Side-chain replacements in a minibinder against a bacterial methyltransferase

The target was a bacterial methylated-DNA--protein-cysteine methyltransferase.

Target sequence: MPAPVIVHTVIDSPVGPLMLGAVGDALCLCGFADHANSAPRSLARLRKLTGLPAHEGASAVLEEAARQLRDYFAGRSKRFDLPLKPIGTDFQQRTWRALQTIPHGETISYRQLAERIGHPRATRAAGLANGANPLAVIIPCHRVIAADGSLGGFGAGPAVKRRLLALEGVLVS

Starting binder sequence: MDFSLDFDDDDDDDIDVLERALAVLSAVVNRMNEDDEDRLDDLIDEVFRRAEREGLTGREAVRLLISEGRRMLRAIERRQRQ

A model of the two together, with the target as the first chain:
């Protein structure tokens, strides 16, 4: 049996190049390839946590993720149906599951995120877990904004976050 | 408030330090009560404020978070043994 590997590829998107990464049949990475605090950090973390080598290539789950991302950016789809395996701590996993409950075109605050993960007073901890999301766009960390309506942080910077929100019909000042 | 941490991620040590911090936070979250939730938030907020005020690198800020998180975890564990 061949040893498992991380397979990754880069696709174009209206918000810049996206790196997709998979282990076996599950998507583990989606990030902004031209932003150090997005895809490069997530790939390095995935390699560290799994101990697996990484190489550029193709797989069925990467091809399907690319197709669904193209549909999302074209406005043809508002959701993703992909086998996801974001790797992280229990608290991160709870946070990322809570993020997936935020519908396309809606936002919540960091406090509301903390409430959804079962720790309603741990807003800062929820924010850190939100920022550690290894599956940007697909797990919608961009849909969490500050209570005053300002953007808050984002690994690919505020301009990309604003564009993702605008694509979903959300205006932020 | 900016909730993202900036690291120079061309260094494996930065990722290792980040993983240690995330593990400590998870351990705290798994044991904390409601009062501890506020304490954890204050701890994280102070680390961010100190990082800005003192110009700490991301690695330095994360090491501070590890140190403070471990202190908090020990305090929780002492309370639970009583």
């Amino acid at each position: 049996m061949p040893a498992p590997v991380i397979v990754h590829t880069v696709i174009d998107s209206p918000v810049g190049p996206l790196m997709l990464g998979a282990v076996g049949d599950a998507l583990c990475l989606c990030g902004f390839a031209d932003h150090a605090n997005s895809a490069p950090r997530s790939l390095a973390r995935l390699r560290k946590l799994t101990g697996l080598p990484a190489h550029e290539g193709a797989s069925a789950v990467l091809e399907e993720a690319a197709r669904q991302l193209r549909d999302y950016f074209a406005g043809r789809s508002k959701r993703f149906d992909l086998p996801l395996k974001p790797i992280g701590t229990d608290f991160q996993q709870r946070t990322w599951r809570a993020l997936q409950t935020i519908p396309h075109g809606e936002t919540i605050s960091y406090r509301q995120l903390a409430e959804r993960i079962g720790h309603p007073r741990a807003t800062r901890a929820a924010g850190l877990a939100n920022g550690a999301n290894p599956l940007a766009v697909i797990i919608p960390c961009h849909r969490v904004i500050a209570a005053d309506g300002s953007l808050g942080g984002f690994g690919a910077g505020p301009a990309v976050k604003r564009r993702l929100l605008a694509l979903e019909g959300v205006l932020v000042s | 408030m900016d909730f993202s941490l900036d690291f120079d991620d061309d260094d494996d040590d930065d990722i290792d330090v980040l993983e240690r911090a995330l593990a400590v936070l998870s351990a705290v979250v798994n044991r904390m009560n409601e009062d501890d939730e506020d304490r954890l938030d204050d701890l994280i907020d102070e680390v961010f404020r100190r990082a800005e005020r003192e110009g700490l690198t991301g690695r330095e800020a994360v090491r501070l978070l590890i140190s403070e998180g471990r202190r908090m975890l020990r305090a929780i564990e002492r309370r639970q043994r009583q």

Every structure and binding effect described here was computed rather than measured.

The starting binder served as the first template. Swapping in L40A, in helix 2, left it a far weaker predicted binder. L40 had only grazed target A125, yet with alanine the binder could not be placed with confidence. So slight a contact did not explain the loss; the leucine may have supported the binder's own fold. L40 was retained.

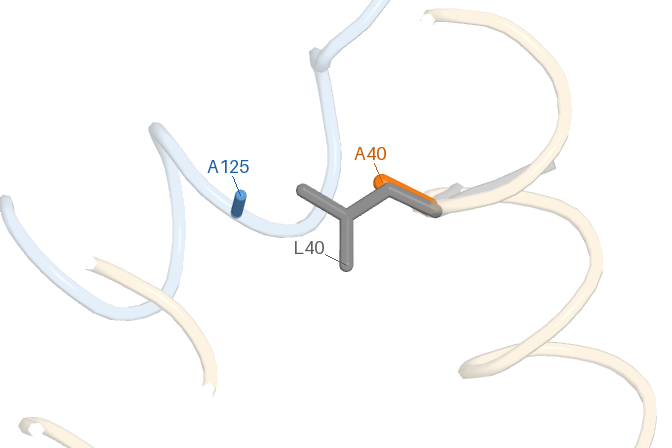
L40A beside target A125, with the old side chain in gray, the new one in orange and the target in blue. In every panel, a dashed line is a polar contact in that particular model; a bond that most other predictions lack is treated as absent in the text.

The binder bearing the loop replacement D9F was predicted to stick about as well as the template. Phenylalanine lay against target R41 as aspartate had. Elsewhere, the backbone of binder F7 gained a hydrogen bond to target N37, while binder I15 and E34 lost contact with target R45 and R121, respectively. The template was unchanged.

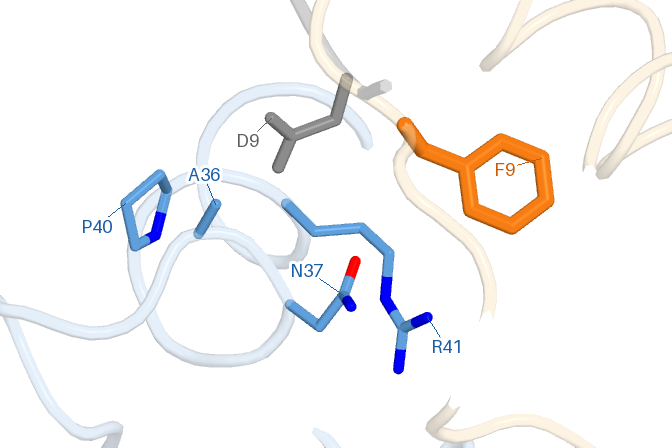
D9F with target A36, N37, P40 and R41.

Modelling indicated that D45F, in helix 2, left the interface about as strong. Binder D45 had formed a salt bridge with target R124, whereas phenylalanine simply rested against that arginine, suggesting that the charge pair was dispensable. The replacement was not adopted.

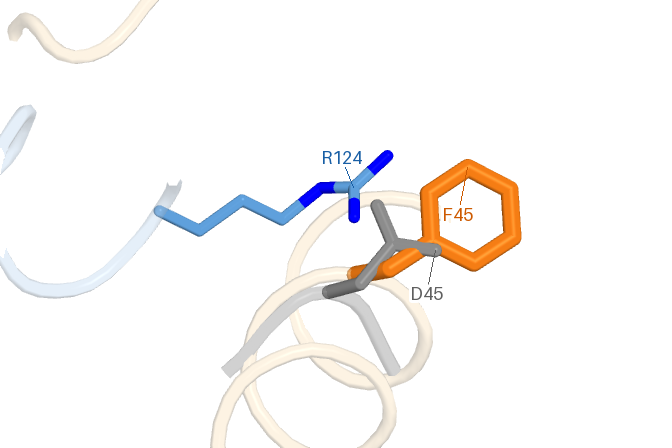
D45F beside target R124.

Engineered into the template, D45E preserved predicted binding. Glutamate maintained both the packing and the salt bridge with target R124, so its extra length apparently added nothing. D45 stayed.

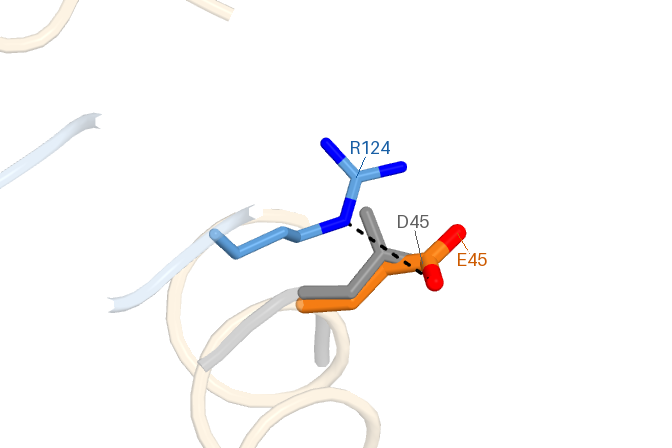
D45E beside target R124.

The takeaway for D38S, also in helix 2, was that computed binding held steady. Serine gave up aspartate's packing and salt bridge with target R121, and binder E34 lost its bridge to the same arginine. These pairs seemed to contribute little, as is common where water competes for charges. The template stood.

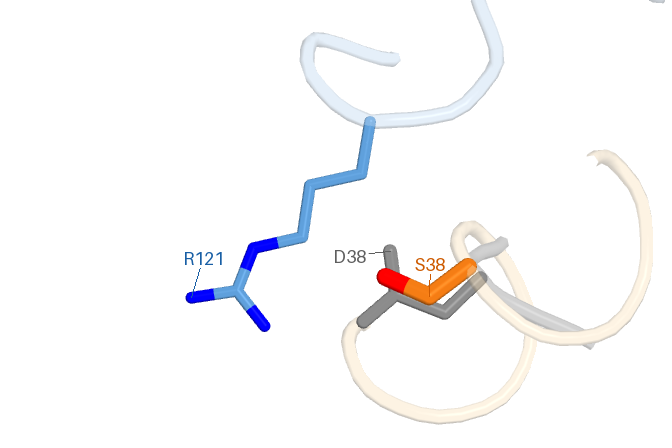
D38S beside target R121.

Swapping in E37P gave an about equally good predicted binder. In helix 2, E37 had nestled against target H119, R121 and A122, hydrogen bonding to H119 and the R121 backbone. Proline instead touched target F91 and H119, and the binder sat differently on the target, so the tie did not show that those bonds were expendable in the original arrangement. E37 was kept.

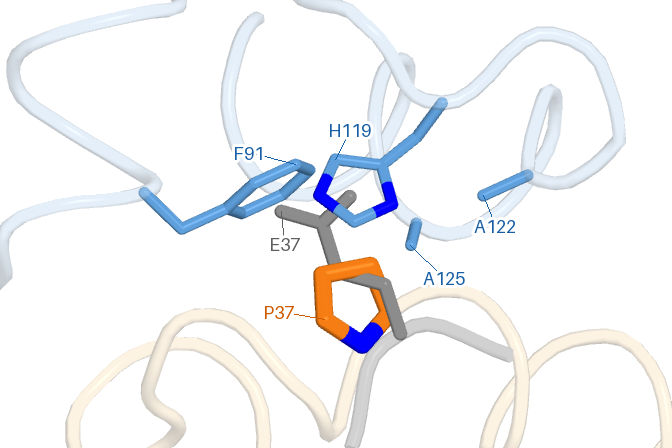
E37P with target F91, H119, A122 and A125, the old binder superimposed on the new pose.

The binder bearing L25V, in helix 1, was predicted to stick better than the template. Leucine had pressed against target L128, while valine only brushed target A125 and L128, and neighbouring binder S26 gained a hydrogen bond to target T89. The smaller hydrophobic side chain may have let the helix settle more favorably. This design became the template.

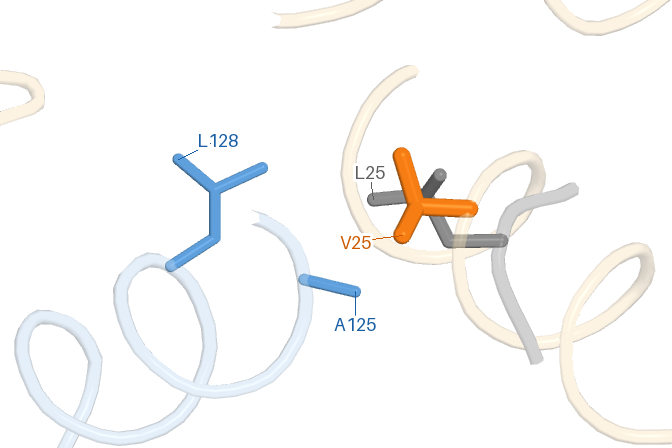
L25V with target A125 and L128.

In the next step, modelling indicated that E19R, in helix 1, weakened the interface. Glutamate had lain along target R45 and formed a salt bridge with it; arginine touched target L49 instead. Placing a positive charge near R45 probably turned attraction into repulsion, and a new hydrogen bond from the binder F7 backbone to target R41 did not compensate. E19 remained.

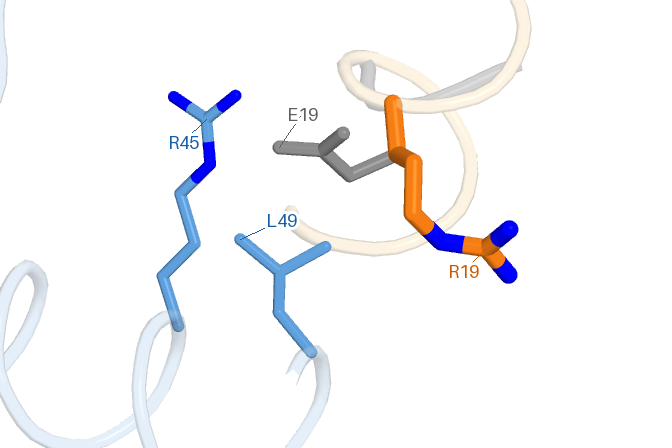
E19R with target R45 and L49.

Engineered together into the template, the loop replacements D2P and D9S tightened predicted binding. Binder position 2 only skimmed target G153 before and after, and position 9 had no lasting contact in either design, so contacts did not explain the gain. A stiffer loop or less crowding of negative charge might have helped, but neither replacement could be credited alone. Both were carried forward.

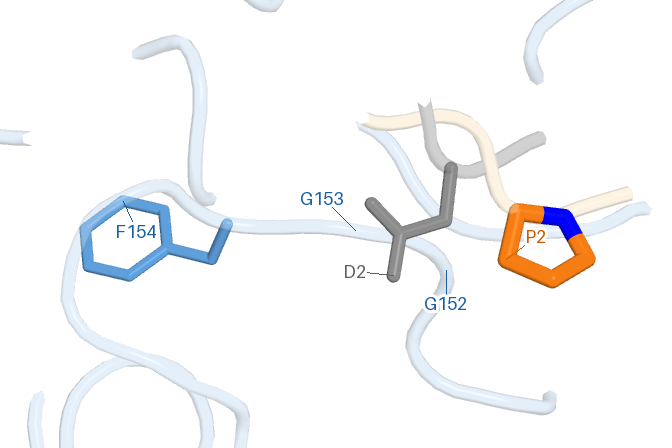
D2P with target G152, G153 and F154.

For S26N, in helix 1, the takeaway was that predicted binding improved. Serine had hydrogen bonded to target T89. Asparagine still leaned on T89 but bonded to the backbone of target F91, so its longer amide side chain plausibly reached a better-placed partner. N26 joined the template.

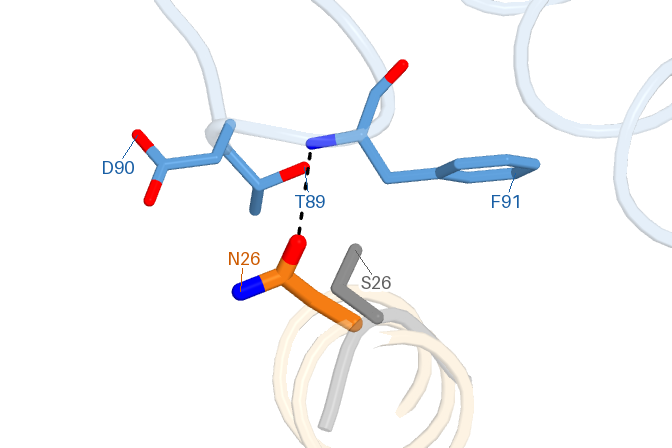
S26N with target T89, D90 and F91.

Swapping in L22N, a turn away on helix 1, made a stronger predicted binder. Both side chains had only glancing contact with target R45, T89 and Q92, polar surroundings that may have suited an amide better. Elsewhere, binder F3 gained packing against target Y110 and G127, as did binder E19 against target L49, while binder L5 and I15 lost theirs with target L128 and R41, respectively. The benefit could therefore have been indirect. N22 was carried forward.

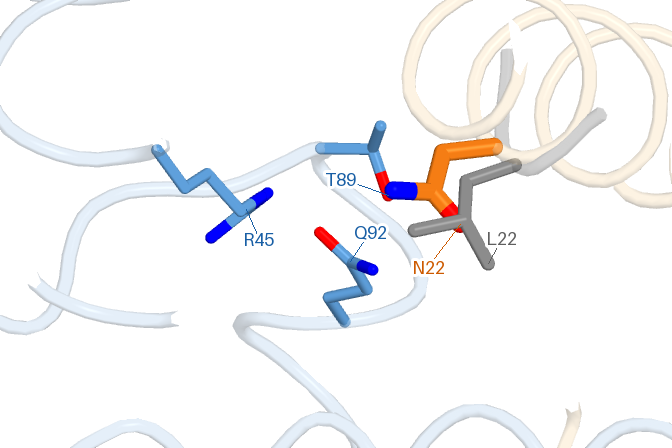
L22N with target R45, T89 and Q92.

The binder bearing E19D in helix 1 and E34P in helix 2 was predicted to stick worse than the template. The shorter aspartate kept the salt bridge with target R45 but no longer reached target L49, while binder position 34 scarcely met target R121 either way. The lost packing was a plausible cause, although this step could not separate the replacements. Neither was kept.

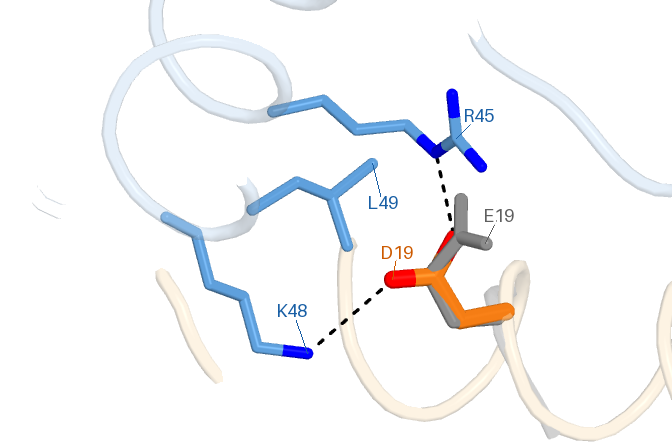
E19D with target R45, K48 and L49.

According to the model, D6E left the strength of the interface intact. Either acid at this binder loop position rested against target N37, and the longer one found no new partner. The template kept D6.

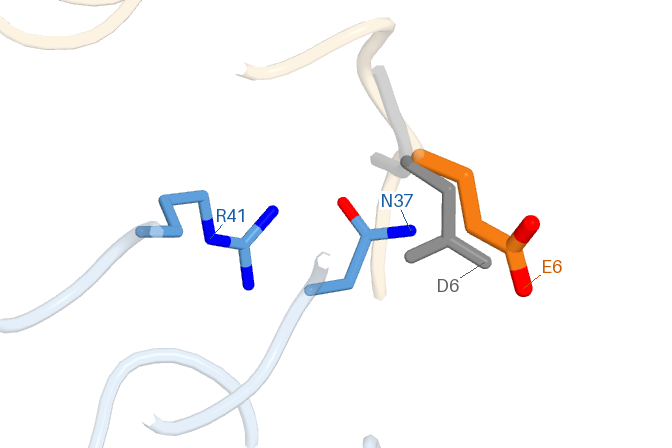
D6E with target N37 and R41.

Engineered into the template alone, E34P preserved predicted binding. Proline, like glutamate, hardly touched target R121, and binder D10 picked up a contact with target P40. This result pointed to E19D as the likely cause of the earlier pair's decline. E34P was not adopted.

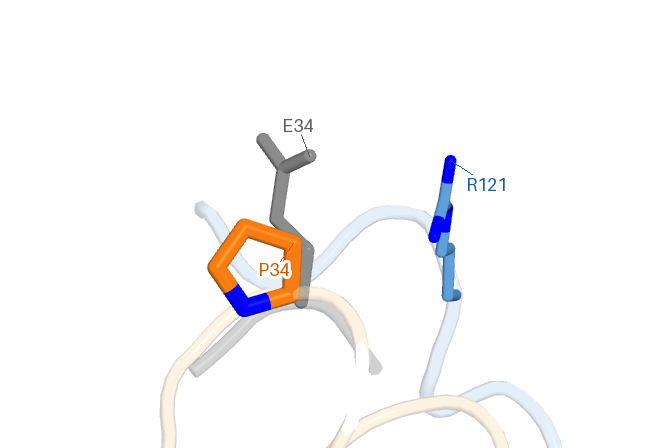
E34P beside target R121.

The takeaway for the loop replacement F3Y was that modelled binding held steady. Tyrosine kept phenylalanine's contacts with target Y110, R124 and G127 and added a hydrogen bond to R124. That bond may merely have repaid the cost of taking a hydroxyl out of water. F3 stayed.

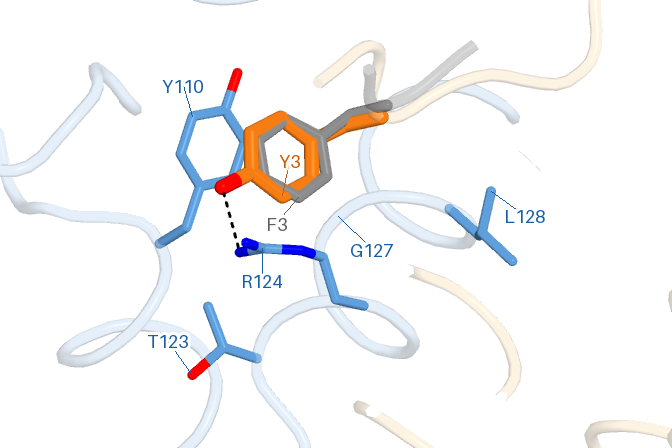
F3Y with target Y110, T123, R124, G127 and L128.

Swapping in F3Y and D6E together left the binder about as good as the template in the predictions. Tyrosine still met target Y110 and R124, but touched G152 in place of G127, and its backbone hydrogen bonded to that of target L128. Binder E6 stayed against target N37, and binder N22 gained packing with target Q92. These individually neutral replacements brought no clear gain in combination and were set aside.

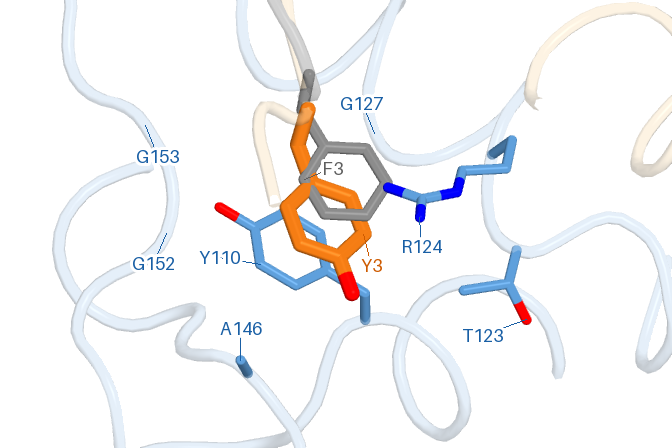
F3Y with target residues including Y110, R124, G127 and G152.

The best design overall carried D2P, D9S, L22N, L25V and S26N. It was predicted to bind far better than the starting binder, with a confidently modelled interface.

Final binder sequence: MPFSLDFDSDDDDDIDVLERANAVVNAVVNRMNEDDEDRLDDLIDEVFRRAEREGLTGREAVRLLISEGRRMLRAIERRQRQ

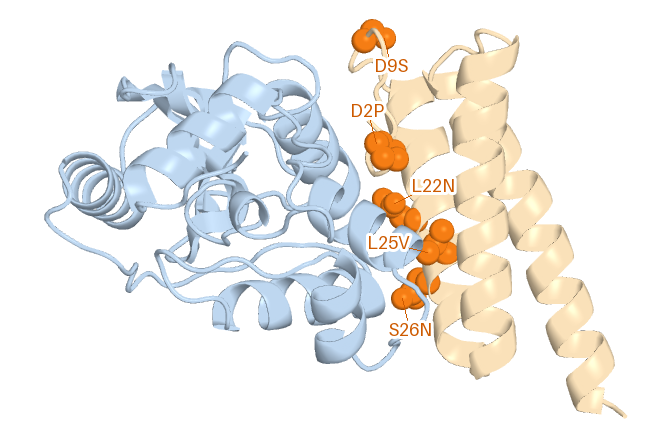
The whole final complex, with the target in pale blue, the binder in pale orange and the side chains that differ from the start as orange spheres.

Against this target, the predictions favored a helix 1 with glutamate at position 19, negative enough to pair with target R45 and long enough to reach L49. They also favored asparagine over leucine at 22, a compact valine at 25, which ended up against target F91, and an asparagine at 26 that bonded to the F91 backbone. In the binder's opening loop, either aromatic ring tried at position 3 suited target Y110 and R124, and proline at 2 together with serine at 9 was preferred to the aspartates.

On helix 2, the modelled interface rested on binder E37 and D41, which hydrogen bonded to the target backbone at R121, T123 and R124, and on hydrophobic binder I44 and F48, which covered target L128. Of these, only E37 was varied, so the others' roles were inferred from structure alone. The salt bridges from binder positions 38 and 45 could each be given up at little predicted cost. The predictions argued against reversing the charge at binder position 19, probably against shortening that side chain, and most strongly against trimming binder L40 to alanine, however little it touched the target.